User: The target is a monooxygenase from Mycobacteriaceae, possibly just one domain of it, and the binder is a nanobody.

Target sequence: MSIHADRAATVGVVLMKSEEAQAVVEYCRDCDPSITVTDCGTYFLLQSTGDIRIPLPEVAEYLGKPLGLSRFLVVMSTYYGRVQTTDDEFVVTPEVTQFEGVQGAPAR

Starting nanobody: QVQLQESGGGLVQAGGSLRLSCAASGRFRRLYGMGWYRQAPGKERELVATIRLRGRTEYADSVRGRFTIARDNAKNTVYLQMNSLNPEDTAVYYCNAVQLRLGSTDEEDYWGQGTQVTVSS

Predicted complex (target, then binder):
């Protein structure tokens, strides 16, 4: 259902609650407040109207120890949007969509 | 629990300088935010300055340009350099630390016992 839980969110990331997820939330509040964080009980929901970019070395500063992509992916249970990753960054970008009925359309 | 210990307060002449320090100890992962508040007799406690883990700062208008906050993340210590002090800066200065409660977006605040700063004319 709703992809509009927060105004007009177009991307989302679900993180199972953990020290890693808490560090991501702290990073977002400090460095990228455009990402909305919602406490959903057993998980955090991150949402944005643009990209969600999670730079792992910067999050590691909040975690107090190294954070690699593989460990991050264990914590991330699901996402909404188009995922691109590197060893140092997890990114979710909006899918190219039009109002209703269009999904996965080629670049405009 | 987080325990905060302030130091560096005292008596100083107007126009002088002081440097406050606050070391955090106890059981915590990382302190998301640290800062200083102050309370003069008969007044409410007010924000002086805050600093986040990656160095983002905020200052009260009354101290901007005169006070500088800094932190040493490895030592879990926050500093307040106070220059050009005037009698209106006289107050008890309290160290503050903030972290998110594990598994929550709720913030938990911790406070030191305070250190007296007195500025004489």
């Amino acid at each position: 259902m709703s992809i509009h839980a927060d105004r007009a969110a177009t991307v989302g990331v679900v993180l199972m609650k953990s020290e890693e997820a808490q560090a991501v939330v702290e990073y977002c509040r400090d460095c990228d407040p455009s990402i909305t964080v919602t406490d959903c009980g057993t998980y955090f929901l991150l949402q944005s109207t643009g990209d969600i970019r999670i730079p792992l070395p910067e999050v590691a500063e909040y975690l107090g120890k190294p954070l690699g992509l593989s460990r991050f992916l264990v914590v991330m249970s699901t996402y909404y949007g188009r995922v691109q990753t590197t060893d140092d960054e997890f990114v979710v970008t909006p899918e190219v969509t039009q109002f209703e009925g269009v999904q996965g359309a080629p670049a405009r | 629990q987080v325990q905060l210990q302030e130091s560096g307060g005292g008596l100083v002449q107007a126009g002088g300088s002081l440097r406050l320090s606050c070391a955090a100890s106890g059981r915590f992962r990382r302190l998301y935010g640290m800062g200083w508040y102050r309370q003069a007799p008969g007044k409410e406690r007010e924000l002086v300055a805050t600093i986040r883990l990656r160095g983002r700062t905020e200052y009260a208008d009354s101290v901007r340009g005169r006070f500088t906050i800094a932190r040493d993340n490895a030592k879990n210590t926050v500093y307040l350099q106070m220059n050009s002090l005037n009698p209106e800066d006289t107050a008890v200065y309290y160290c503050n630390a903030v972290q998110l409660r594990l598994g929550s977006t709720d913030e938990e605040d911790y406070w030191g016992q305070g250190t007296q700063v007195t500025v004489s004319s």

What is the site like?

Reply: It centers on two acidic helical stretches of the target, one carrying Q22, E26, R29 and D30, the other E58, E61 and Y62. A strand bearing F44 lies nearby. The nanobody's CDR1 spans both helices, CDR2 reaches D30 and the second helix, and CDR3 runs along the first toward F44. Numbering is sequential along each chain, with no antibody scheme. Every structure and outcome here comes from a prediction model's view of the interface, not from laboratory measurement.

User: Take the swaps R56Q and S104Q. Binder R56 hydrogen-bonds to the backbone of target D30, while S104 grazes target K17, D39 and F44. What happens?

Reply: The pair is predicted to diminish binding, so the starting design remains the current lead. The model cannot place this candidate reliably. Lost charge or added bulk could be responsible.

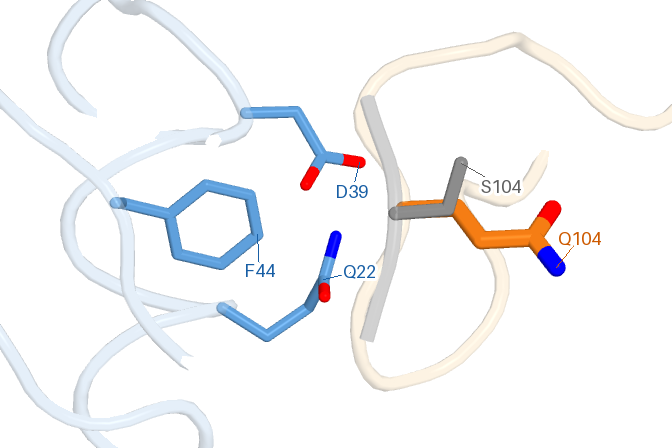
Binder swap S104Q near target Q22, D39 and F44, with the old side chain gray, the new one orange and target residues blue. Each close-up shows one of several predicted models, with close polar atoms joined by dashes; only those that persist from model to model count as bonds in the text.

User: What about Y32W? This CDR1 tyrosine rests against target E26, R29 and D30.

Reply: Predicted binding is about the same, and the swap is not kept. Tryptophan retains those neighbors, reaches target Y62 and hydrogen-bonds to D30 and the E26 backbone, while binder R54 loses touch with target C31. Extra contacts need not mean a better design.

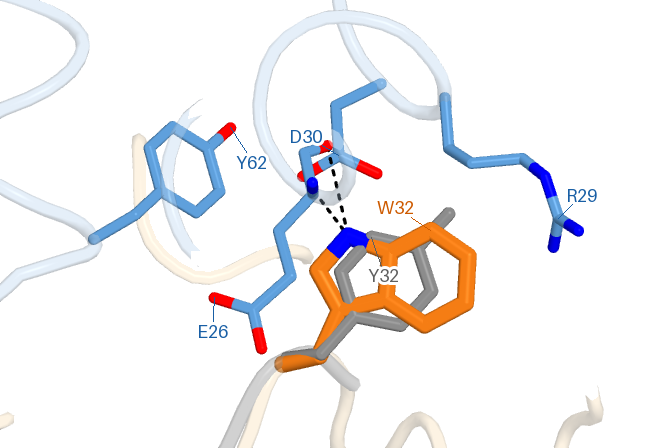
Y32W beside target E26, R29, D30 and Y62.

User: And R29K with L100R? Binder R29 forms a salt bridge with target E26, hydrogen-bonds to the Y62 backbone and touches L63. Binder L100 lies on target Q22, V25 and E26, its backbone bonding to Q22.

Reply: The calculation strongly disfavors this candidate and finds no dependable pose. Lysine keeps the charge but may not reproduce arginine's spread of hydrogen bonds, and an arginine at 100 might be repelled by the target's R29.

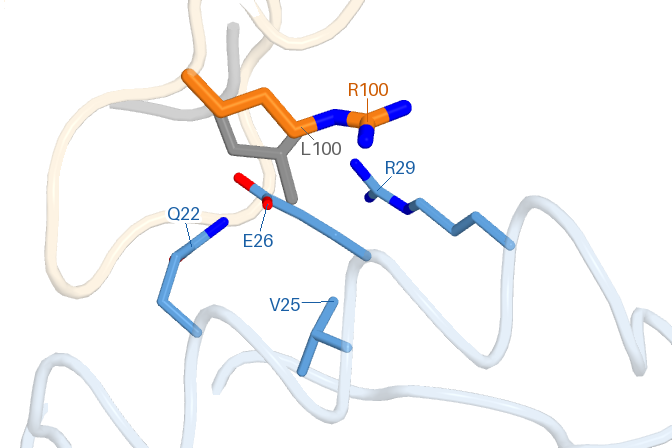
L100R among target Q22, V25, E26 and R29.

User: Suppose binder R29, the partner of target E26, changes through R29Y, along with L102N. That CDR3 leucine leans on target Q22.

Reply: This candidate is much less likely to bind, by the model, and its placement is uncertain. Tyrosine cannot form the salt bridge, a plausible cost, though the more polar residue at 102 may contribute.

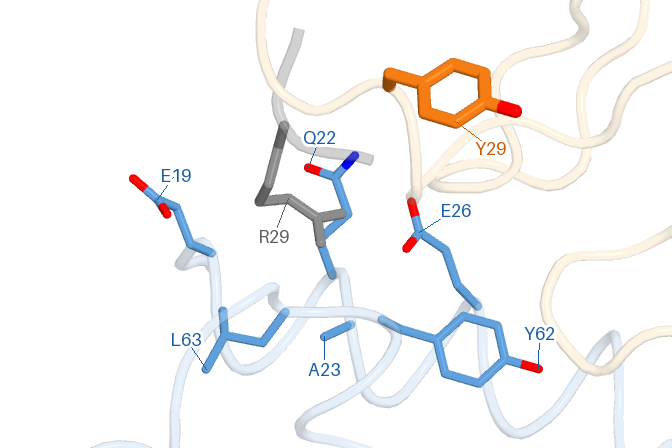
R29Y, with the variant laid onto the earlier design's pose, near target E19, Q22, A23, E26, Y62 and L63.

User: How do R101S and G103Q fare? Binder R101 only brushes target Q22, and the G103 backbone hydrogen-bonds to target K17 and Q22.

Reply: They are disfavored by the calculation, with no trustworthy pose to inspect. Glycine may let the loop bend close to the target in a way glutamine cannot, but the loss of R101's charge could also matter.

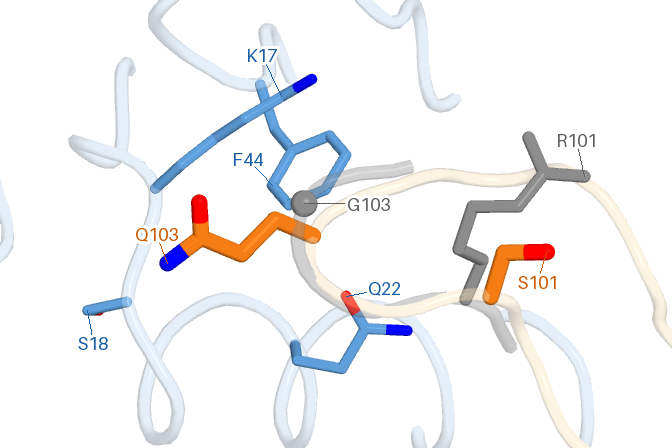
G103Q and R101S near target K17, S18, Q22 and F44.

User: Consider R29G with G103F, at the binder's salt bridge to target E26 and its backbone link to K17 and Q22.

Reply: Together they are predicted to diminish binding. The model settles on no clear arrangement, so I can only infer that removing the arginine, crowding the glycine's position, or both, unsettles the fit.

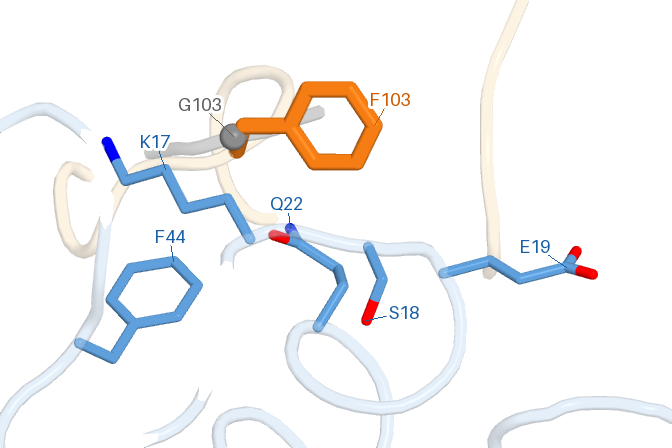
G103F near target K17, S18, E19, Q22 and F44.

User: What of L53A and S104N? Binder L53 in CDR2 sits against target Y62, and S104 skims target K17, D39 and F44.

Reply: Predicted binding is sharply diminished, and the docking is unresolved. Alanine would cover less of the tyrosine ring, while asparagine might disturb the CDR3 loop. Their effects cannot be separated.

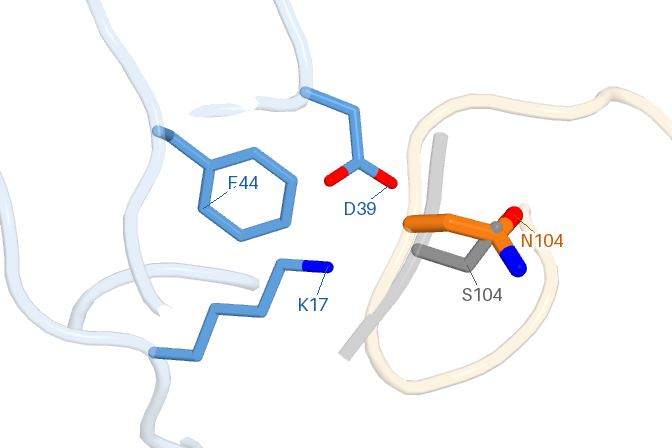
S104N beside target K17, D39 and F44.

User: Now L53F with L100N, replacing the binder leucines on target Y62 and on target Q22, V25 and E26?

Reply: By the model, this candidate is far less likely to bind, and it has no reliable pose. Phenylalanine may be too large beside Y62, or asparagine may suit the surface of the first helix poorly.

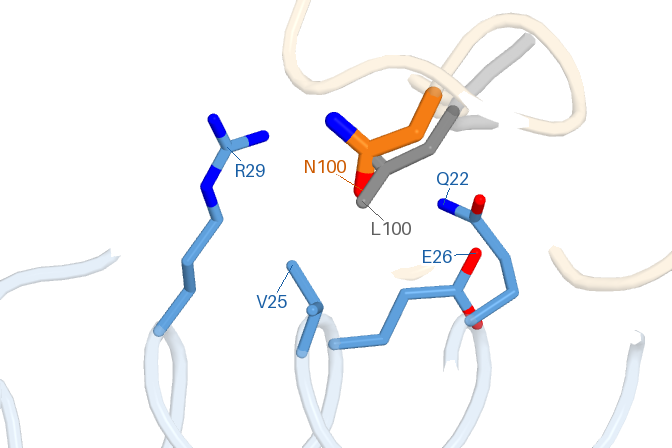
L100N among target Q22, V25, E26 and R29.

User: Does L102I alone matter? The leucine contacts target Q22.

Reply: The calculation neither favors nor disfavors it, and the current lead stands. Isoleucine only grazes Q22, and binder R54 trades packing on target C31 for E61. Close packing at 102 appears to be optional.

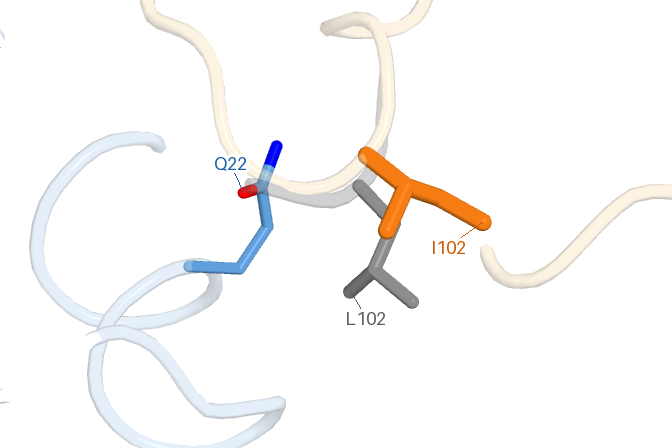
L102I next to target Q22.

User: What about G103L and S104L? The binder's glycine bonds through its backbone to target K17 and Q22, and the serine lightly touches target K17, D39 and F44.

Reply: They are heavily disfavored by the calculation, which yields no convincing pose. Every candidate enlarging either residue has fared worse, suggesting that this stretch needs small side chains, although none of those swaps appears alone.

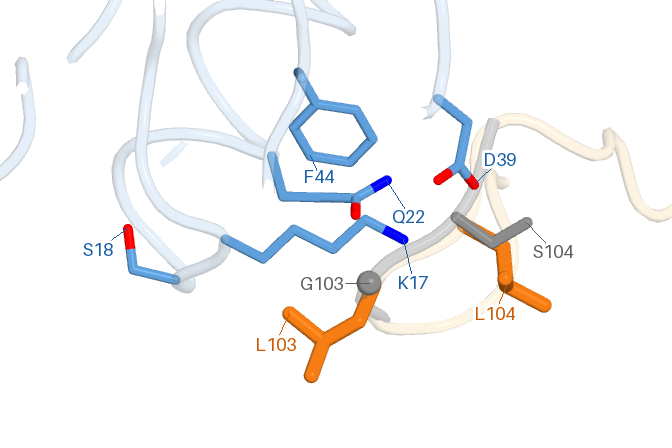
G103L and S104L near target K17, S18, Q22, D39 and F44.

User: And T105L? Binder T105 touches target F44, and its backbone hydrogen-bonds to the target's R29.

Reply: This swap is predicted to boost binding, and the candidate becomes the current lead. Leucine keeps the backbone bond and spreads across target V37, D39 and F44. Its larger, nonpolar side chain probably covers the valine and phenylalanine better than threonine does. Elsewhere, binder R56 gains a salt bridge with target D30, L100 meets target R29, and the S104 backbone bonds to target Q22.

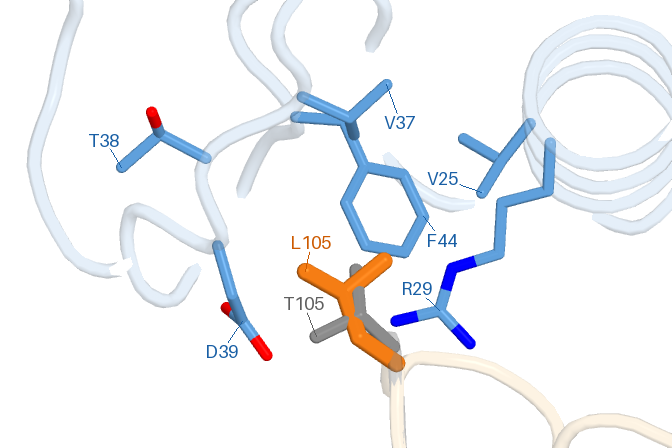
T105L amid target V25, R29, V37, T38, D39 and F44.

User: With L105 in place, how does Y32I do? The tyrosine still lies on target E26, R29 and D30.

Reply: It leaves predicted binding essentially unchanged and is not adopted. Isoleucine touches target E26 and Y62, binder R52 gains a salt bridge with target D30, and binder L100 loses contact with target R29. An aromatic ring seems unnecessary here.

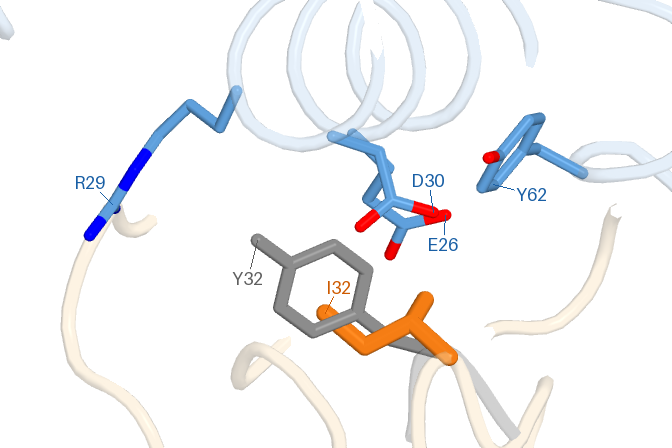
Y32I beside target E26, R29, D30 and Y62.

User: Suppose Y32I, at that same spot, comes with R56S. Binder R56 now touches target D30, with both a salt bridge and a hydrogen bond to its backbone.

Reply: This candidate is about as likely to bind as the current lead, by the model, so neither swap stays. I32 again meets target E26 and Y62, and S56 makes no lasting contact. Binder R52 pairs with D30, perhaps making R56 dispensable. That hints that S104Q is the costlier half of the R56Q pair, though the background and replacement differ.

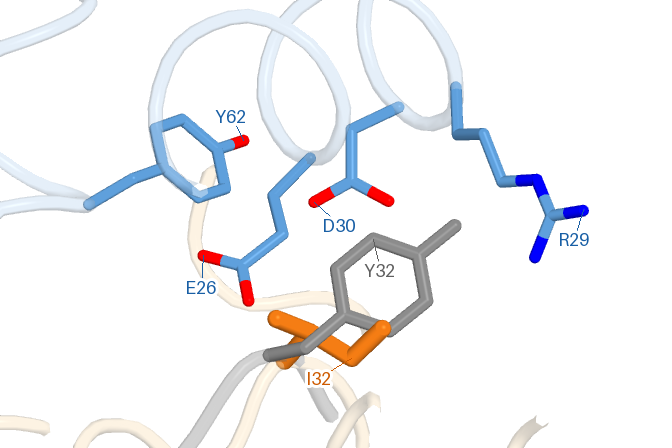
Y32I near target E26, R29, D30 and Y62.

User: What about Y32F with L100T? Binder Y32 contacts target E26, R29 and D30, and L100 now rests on target E26 and R29.

Reply: The calculation favors the pair, which carries forward into the current lead. F32 keeps the tyrosine's neighbors and adds target Y62. T100 hydrogen-bonds to target Q22 and E26, with a backbone bond to E26 too. A short hydroxyl side chain may suit these polar partners in a way that leucine, arginine and asparagine do not. Other swaps at 32 make little difference, which points toward threonine, but neither change is isolated.

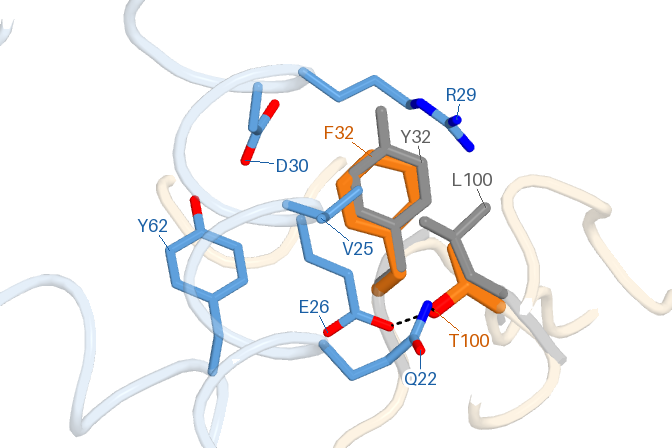
Y32F and L100T among target Q22, V25, E26, R29, D30 and Y62.

User: Take F28G in CDR1 and E58K in CDR2. Neither binder residue has a stable contact with the target.

Reply: The candidate is more likely to bind, by the model, and takes over as the current lead. G28 just brushes target L63, and K58 stays out of steady contact. Binder R29 gains a salt bridge with target E19 and packs against A23, while binder R30 loses its packing on Y62. Glycine may let CDR1 settle differently, and lysine may complement the acidic target from a distance. The swapped residues' own contacts don't explain the gain.

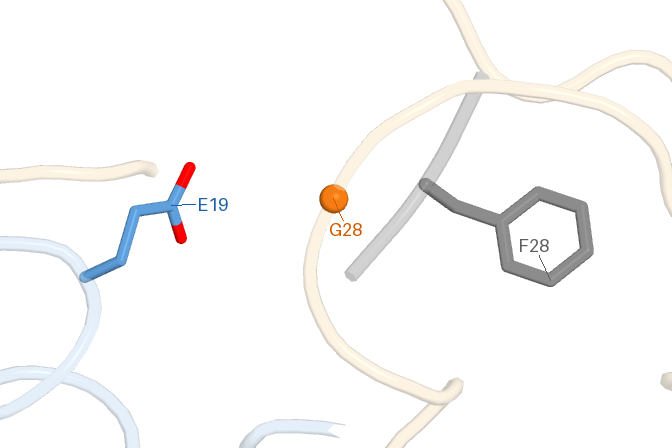
F28G shown with target E19.

User: And R29S with T100L? Binder R29 now forms salt bridges with target E19 and E26 and touches Q22, A23 and L63. T100 hydrogen-bonds to target Q22 and E26.

Reply: These swaps are predicted to diminish binding greatly and are dropped. S29 holds no steady contact, and L100 lies on target E26 and R29 without threonine's hydrogen bonds. Binder R30 also loses its hold on target Y62 and G64, and L102 leaves target E19. Since earlier leads tolerate leucine at 100, losing the arginine is probably the larger cost.

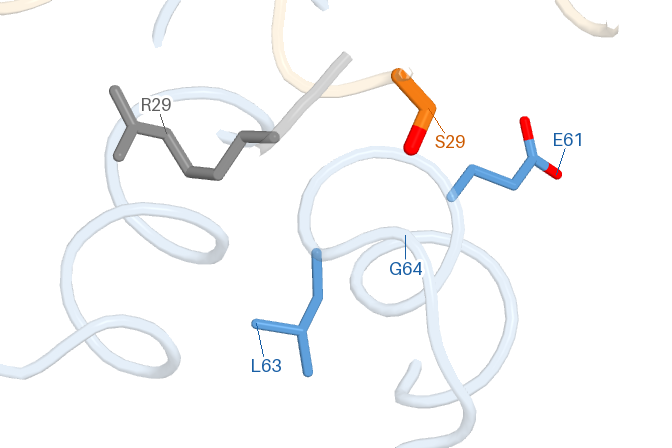
R29S, with the old binder laid onto the new pose, near target E61, L63 and G64.

User: Which design is best overall?

Reply: The one carrying F28G, Y32F, E58K, L100T and T105L. The calculation strongly favors it over the start and is confident about its interface.

Final nanobody: QVQLQESGGGLVQAGGSLRLSCAASGRGRRLFGMGWYRQAPGKERELVATIRLRGRTKYADSVRGRFTIARDNAKNTVYLQMNSLNPEDTAVYYCNAVQTRLGSLDEEDYWGQGTQVTVSS

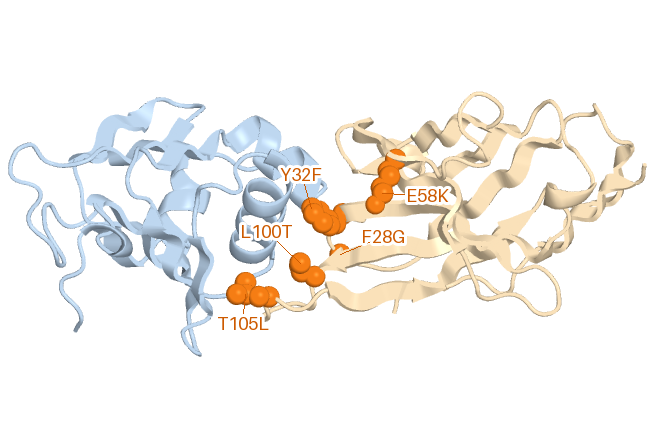
The whole final complex, with the target pale blue, the binder pale orange and side chains that differ from the start as orange spheres.

User: So what does this target want from a binder?

Reply: The predictions favor positive charge facing its acidic helices: binder R29 between target E19 and E26, and R54 at target E61, though R54 is never varied. They favor leucine at 105 on target V37 and F44, the only gain traced to one swap. The best design also has threonine at 100 bonding to target Q22 and E26, leucine at 53 on target Y62, and small residues at 103 and 104 whose backbones meet target Q22. Glycine at 28 and lysine at 58 are favored as a pair.

Position 32 accepts several aromatic or nonpolar side chains, while 102 tolerates isoleucine and 56 can lose its arginine alongside Y32I. The predictions argue against replacing binder R29 or L53, enlarging 103 or 104, and putting arginine or asparagine at 100, with the caution that all these warnings come from paired swaps.